The target is a RidA family protein from Cloacibacillus evryensis.

Target sequence: MMKKVLNLSDWSGKTYSDVAYANGVAFISGQMSLDENNQPVRGTIEEETARALDNLKKVVEKLGAGLDDVLFTQVILLSNDDFPGFSSTYAKYFPNGYPARVATIAKEIYLGLRLELCAVVALDRSNEDKNV

Starting nanobody, numbered sequentially rather than by an antibody scheme: EVQLVESGGGTVQPGGSLRLSCEVSGTGYEILAMGWDRQAPGKQRELVATINVYGRIRYADSVKGRFAISRDKDKNTVYLEMNNLKPEDTAVYYCDVISFFRGGVYFRESWGQGTQVTVSS

A model of the two together, with the target as the first chain:
């Protein structure tokens, strides 16, 4: 089974891929509150959550899928105090059912941001097994 | 490496129709997803429509019901049928393909040169 990987941004110096894909499943690297030039946009937890999820949506749609195809998210926050604002904003992005999720509290997140979120996405909308 | 040949842009009046096409060629590649982006003057590039290797199709909200993406697998060609065109659809349209060489590890994103679509009275 061969893994395939994709980098959507500048490749120089990275030791990770933006997307890793095998067998109809894509693993999306951590999304954060970054603008179109990959610069941090700090704000309220609601603002950072929305931008991170908008960024996730863009990656997922480029692969021909949608947020309703997300199976799993892993969320890193800096404080339990941010969880309600994160949770209320996050809920707006999954109106047709929530992915499985892990949420953890960390001491620090890269670039001084308040949230990082990665996702696992099904690229095949049907779970029917055509060739079992 | 894949090669992209796009066609079908032009100038039409509001309410008109155009059909864009993008022929994808090369040896030893497989396509994960193909579709169309657009960039209007002074705006960021945006996704218009995609179709992936599993047949899943996505559209931007602004074009749903008016645009239709399709693929001819025998010719490795993606089409965008654009109906009921509006002035806000004026943009450069880019064919966008995500592919990988069979046996290789990396996907590549490839874009065409872009084709101008102008909707004006």
């Amino acid at each position: 089974m061969m893994k395939k990987v994709l980098n959507l941004s500048d490749w120089s110096g990275k030791t990770y891929s933006d997307v890793a894909y095998a067998n109809g499943v894509a693993f999306i690297s951590g999304q954060m509150s970054l603008d179109e030039n990959n610069q941090p946009v700090r704000g309220t937890i609601e603002e950072e959550t929305a931008r991170a999820l908008d960024n996730l949506k863009k990656v997922v749609e480029k692969l021909g899928a949608g947020l309703d195809d997300v199976l799993f998210t892993q969320v890193i926050l800096l404080s339990n105090d941010d969880f309600p604002g994160f949770s209320s904003t996050y809920a707006k992005y999954f109106p047709n059912g929530y992915p499985a999720r892990v949420a953890t509290i960390a001491k620090e997140i890269y670039l001084g941001l308040r949230l990082e979120l990665c996702a696992v996405v099904a690229l095949d909308r049907s779970n029917e097994d055509k060739n079992v | 490496e894949v090669q992209l040949v796009e066609s079908g842009g032009g100038t039409v009046q509001p309410g008109g129709s155009l059909r864009l096409s993008c022929e994808v060629s090369g040896t030893g590649y497989e396509i994960l997803a193909m579709g169309w982006d657009r960039q209007a003057p002074g705006k960021q590039r945006e996704l218009v429509a995609t179709i992936n290797v599993y047949g899943r199709i996505r559209y931007a909200d602004s074009v749903k019901g008016r645009f239709a993406i399709s693929r001819d697998k025998d010719k490795n060609t993606v089409y965008l049928e654009m109906n009921n065109l509006k002035p806000e659809d004026t943009a450069v349209y880019y064919c966008d393909v995500i592919s990988f060489f069979r046996g290789g590890v990396y996907f590549r994103e490839s874009w065409g040169q872009g084709t101008q679509v102008t909707v004006s009275s």

All structures and outcomes described here are computed predictions rather than measurements, and real binding may differ.

The first round makes the replacement R58Y in the binder's CDR2, where Arg58 lies against the target's Ala65 and Gly66 and forms a salt bridge with its Asp68. Predicted binding is essentially unchanged, so the starting design remains the current lead. The tyrosine rests on the target's Glu61 and hydrogen-bonds to it, while the binder's Arg56 also loses its bridge to Asp68. The gains and losses probably offset each other.

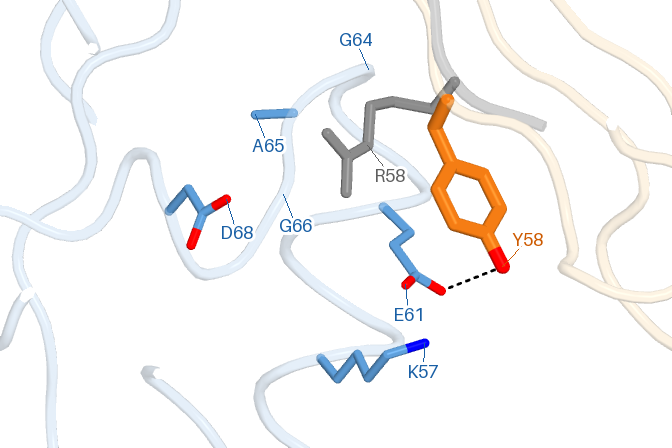
R58Y near target residues Glu61, Ala65, Gly66 and Asp68, with the old side chain in gray, the new one in orange and the target's residues in blue. Here and below, any dashes link polar atoms that lie close in one sampled model; the description keeps to bonds found in a majority of the models.

The next round pairs N52L with F107Y. In CDR2, Asn52 hydrogen-bonds to the backbone of the target's Leu123. In CDR3, Phe107 nestles against the target's Lys4, Leu6 and Tyr21 and pairs its backbone with that of Val5. Predicted binding is sharply reduced, and the binder can no longer be placed reliably. Leucine cannot supply asparagine's side-chain hydrogen bond, and tyrosine's hydroxyl may crowd a snug site, but either change could be responsible.

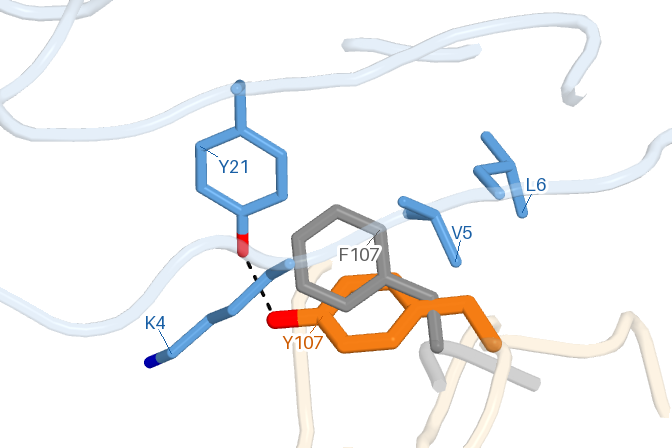
F107Y beside the target's Lys4, Val5, Leu6 and Tyr21.

L32R and Y106F are then tried together. Leu32 in CDR1 touches the target's Tyr21 and Leu123, and Tyr106 in CDR3 touches its Val5 and Trp11. The pair greatly reduces predicted binding and leaves no dependable bound arrangement. A charge on a hydrophobic patch seems more disruptive than the loss of a hydroxyl, although neither replacement is tested alone.

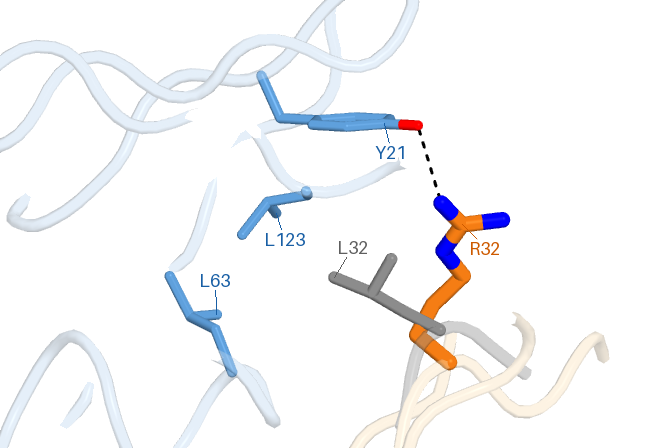
L32R with the target's Tyr21, Leu63 and Leu123.

The fourth round combines R58T with E109N. Both original residues form salt bridges, Arg58 with the target's Asp68 and Glu109, in CDR3, with its Lys62. Predicted binding stays about the same, and the current lead stands. Thr58 touches the target's Glu61 and hydrogen-bonds to its Ala65 backbone, while Asn109 only grazes its Leu8 and Lys62. The binder's Tyr54 loses a hydrogen bond to target Gly24, and its Arg56 loses the bridge to Asp68. These ion pairs appear dispensable, perhaps because water competes well for charged groups.

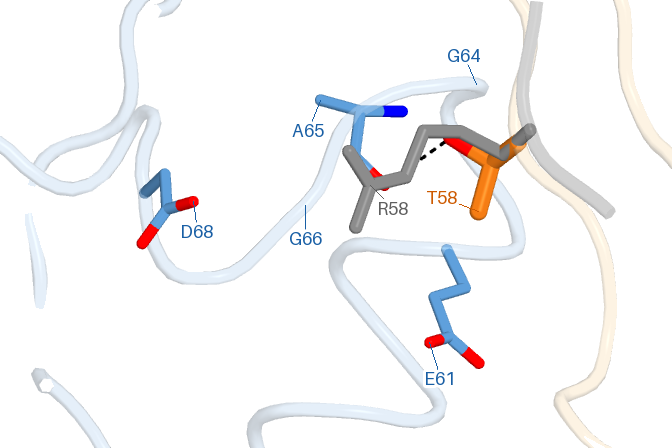
R58T among the target's Glu61, Ala65, Gly66 and Asp68.

F101R changes a CDR3 residue that has no persistent contact with the target. There is no appreciable change in predicted binding, and the replacement is not kept. The arginine finds no lasting partner either, which suggests that this position lies outside the working interface.

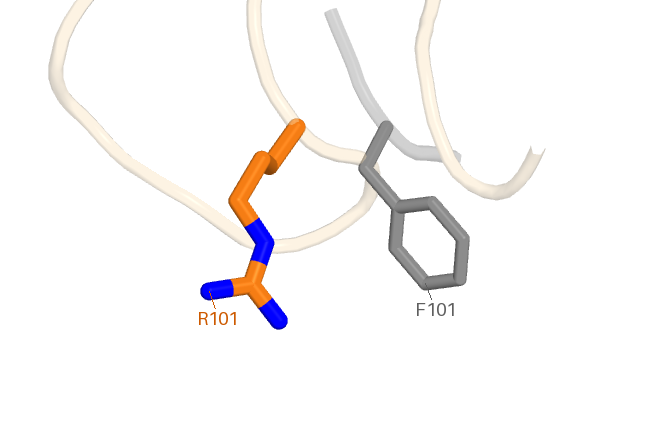
F101R, with no target residue close enough to be drawn.

In CDR2, T50N replaces a threonine that hydrogen-bonds to the backbone of the target's Glu61. Predicted binding holds level, leaving the current lead in place. Asparagine makes the same bond, a plausible reason for the tolerance. Nearby, the binder's Arg58 trades its bridge to the target's Asp68 for a hydrogen bond to the Ala65 backbone.

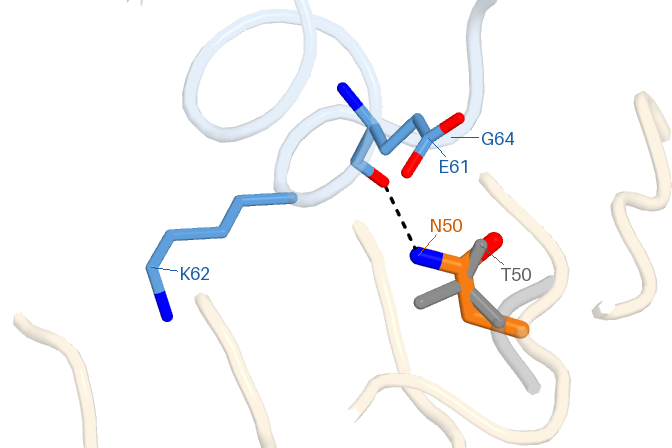
T50N next to the target's Glu61, Lys62 and Gly64.

The seventh round, A33D, alters a CDR1 alanine that sits against the target's Leu63. Predicted binding is severely reduced, and no well-defined complex emerges. The likely cause is that aspartate brings extra bulk and a charge to a close nonpolar contact, where shedding water from a carboxylate is costly.

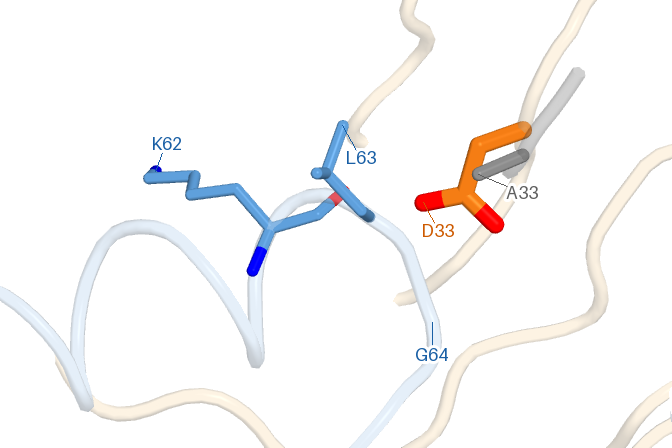
A33D beside the target's Lys62, Leu63 and Gly64.

L32V and Y106N revisit the binder's contacts with the target's Tyr21 and Leu123, and with its Val5 and Trp11, respectively. Together they reduce predicted binding, and the binder's placement becomes uncertain. Both new side chains are smaller, so lost packing is a reasonable explanation, though it cannot be assigned to one position. The starting design is still the current lead.

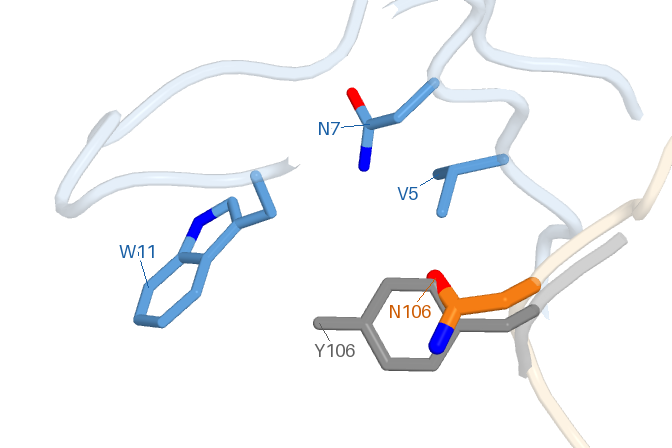
Y106N with the target's Val5, Asn7 and Trp11.

Next comes D96T, at a CDR3 aspartate that forms a salt bridge with the target's Lys62. Predicted binding is about level, and the replacement is set aside. Threonine makes no consistent contact, and the bridge from binder Arg56 to target Asp68 also disappears. The binder's Glu109 still pairs with Lys62, which may make a second acid redundant.

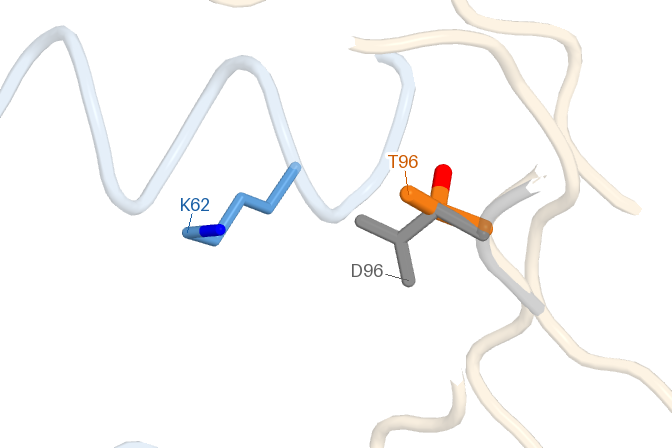
D96T and the target's Lys62.

T50Y returns to the binder threonine that hydrogen-bonds to the target's Glu61 backbone. This leaves both predicted binding and the current lead unchanged. The tyrosine leans on the target's Lys62 instead, the binder's Glu109 stops packing against that lysine, and its Arg58 gains contact with Glu61. New packing apparently can substitute for the hydrogen bond that threonine and asparagine provide.

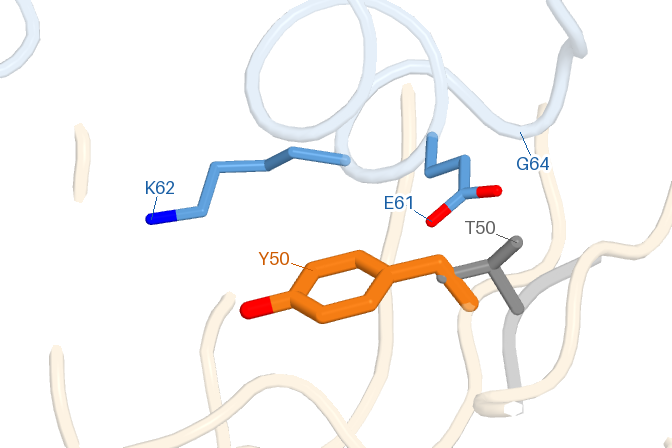
T50Y near the target's Glu61, Lys62 and Gly64.

G104S adds a side chain to a CDR3 glycine whose backbone hydrogen-bonds to the target's Lys4. Predicted binding is much as before, so glycine stays. The backbone bond survives with serine, probably because it needs no particular side chain. The binder's Tyr106 loses touch with target Trp11, and its Arg56 with target Asp68, at no evident cost.

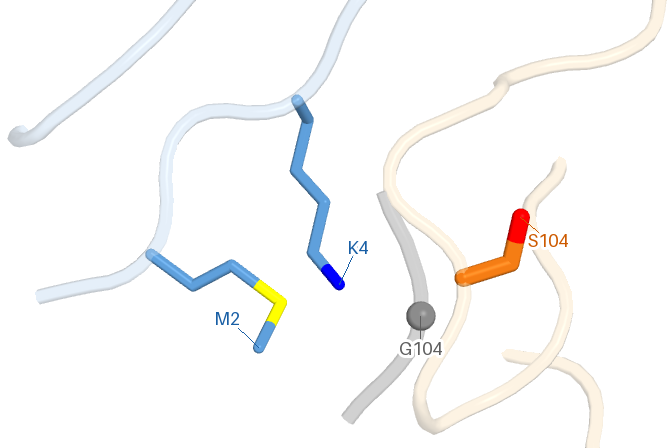
G104S alongside the target's Met2 and Lys4.

The twelfth round joins Y54G to R58T. Tyr54 in CDR2 lies against the target's Gly24, Leu123 and Asp124 and hydrogen-bonds to its Tyr21 and Gly24 backbone, while Arg58 bridges to its Asp68. The result is reduced predicted binding, with no trustworthy placement of the binder. Because R58T was tolerated alongside E109N, suspicion falls on the missing ring at position 54, although this round does not isolate it.

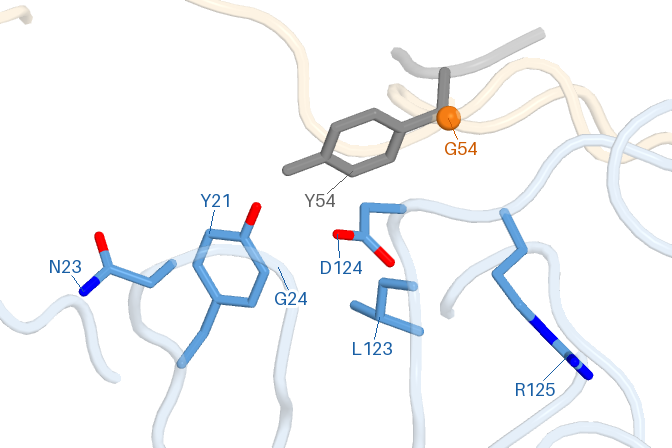
Y54G amid the target's Tyr21, Gly24, Leu123 and Asp124.

F100S replaces a CDR3 phenylalanine that rests against the target's Lys4. Predicted binding is improved, and this design becomes the current lead. Serine hydrogen-bonds to Lys4, and Glu30 in the binder's CDR1 gains a salt bridge to the same lysine. The binder's Thr50 also meets target Gly64, while its Arg56 and Arg58 release target Asp68 and its Tyr106 leaves target Trp11. Removing the ring plausibly lets polar partners reach the lysine's charged tip.

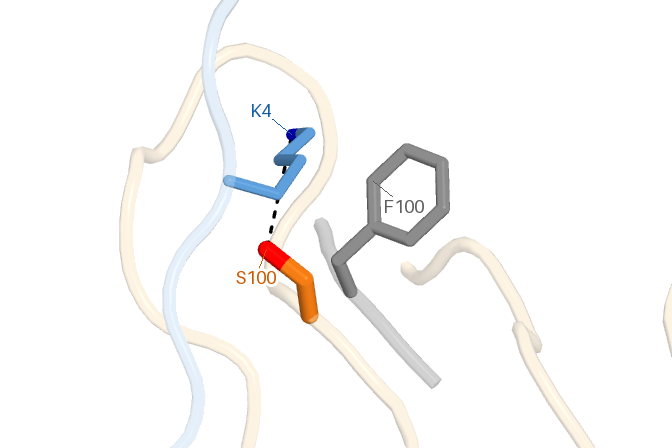
F100S and the target's Lys4.

R56S is made on the design carrying Ser100, in which Arg56 of CDR2 bridges to the target's Asp69 and lies against its Arg125. The replacement improves predicted binding and is carried forward. Serine only brushes the target's Gly64, Leu123, Arg125 and Asn127, and the binder's Arg58 gains contact with target Glu61. These light contacts hardly explain the gain, but relief of crowding or repulsion between two arginines might.

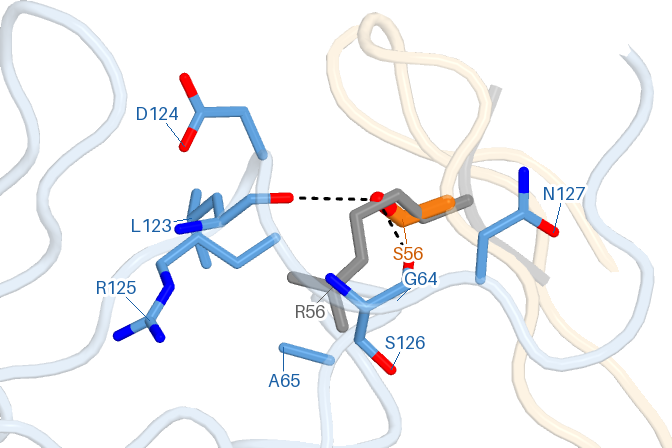
R56S near the target's Gly64, Leu123, Arg125 and Asn127.

Y54F and R58Y are next applied together. In the current lead, Tyr54 contacts the target's Tyr21, Gly24, Leu123 and Asp124, with hydrogen bonds to the first two. Arg58 lies along the target's Glu61, Ala65 and Gly66 and hydrogen-bonds to the Ala65 backbone. Predicted binding is improved, and both replacements are kept. Phe54 retains the packing without the hydrogen bonds, suggesting that the ring matters more than the hydroxyl. Tyr58 hydrogen-bonds to the target's Glu61 and covers it and Gly64, while framework Leu47 gains contact with target Lys62. R58Y alone was neutral in the starting design, but the surroundings have since changed, so either replacement or their combination may account for the gain.

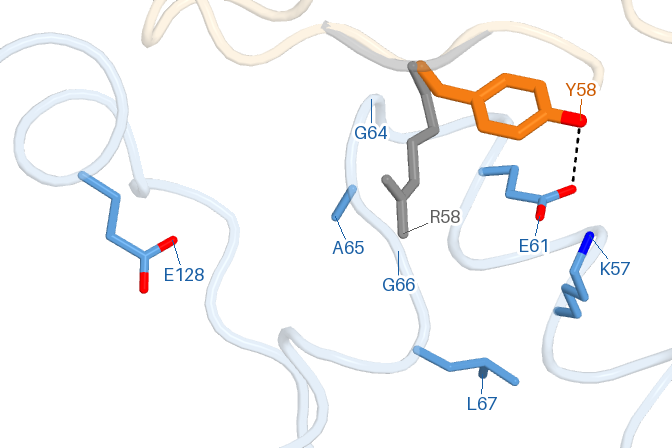
R58Y with the target's Glu61, Gly64, Ala65 and Gly66.

The best design overall carries Y54F, R56S, R58Y and F100S. Its predicted binding is greatly improved over the start, although the modelled interface is only moderately certain.

Final sequence: EVQLVESGGGTVQPGGSLRLSCEVSGTGYEILAMGWDRQAPGKQRELVATINVFGSIYYADSVKGRFAISRDKDKNTVYLEMNNLKPEDTAVYYCDVISSFRGGVYFRESWGQGTQVTVSS

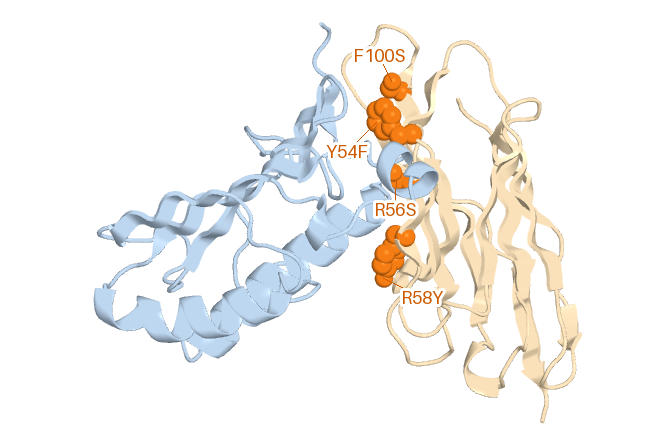
The whole final complex, with the target in pale blue, the binder in pale orange and the side chains that differ from the start as orange spheres.

For this target, the predictions favor a binder that preserves nonpolar packing: Leu32 and Phe107 against the target's Tyr21, a small Ala33 by its Leu63, and an aromatic ring at position 54 over its Gly24 and Leu123. In the best design, the binder's Asn52 hydrogen-bonds to the target backbone, its Val105 and Phe107 pair backbones with target Val5, and its Tyr106 covers target Val5 and Trp11. Apart from Ala33, the evidence for these positions comes from paired replacements or modelled contacts alone.

Around that core, the predictions favor small polar residues facing two of the target's basic side chains: Ser100, assisted by Glu30, at target Lys4, and Ser56 beside target Arg125. Tyr58 suits the target's Glu61, at least together with Phe54. The binder's Asp37, Asp96 and Glu109 surround target Lys62, although either of the last two appears expendable, and binder positions 50, 101 and 104 tolerate the replacements tried. The changes to avoid are an aspartate at position 33 and, less certainly, a charge at 32, the shrinking of 32 and 106 together, the loss of the ring at 54, and the combination of N52L with F107Y.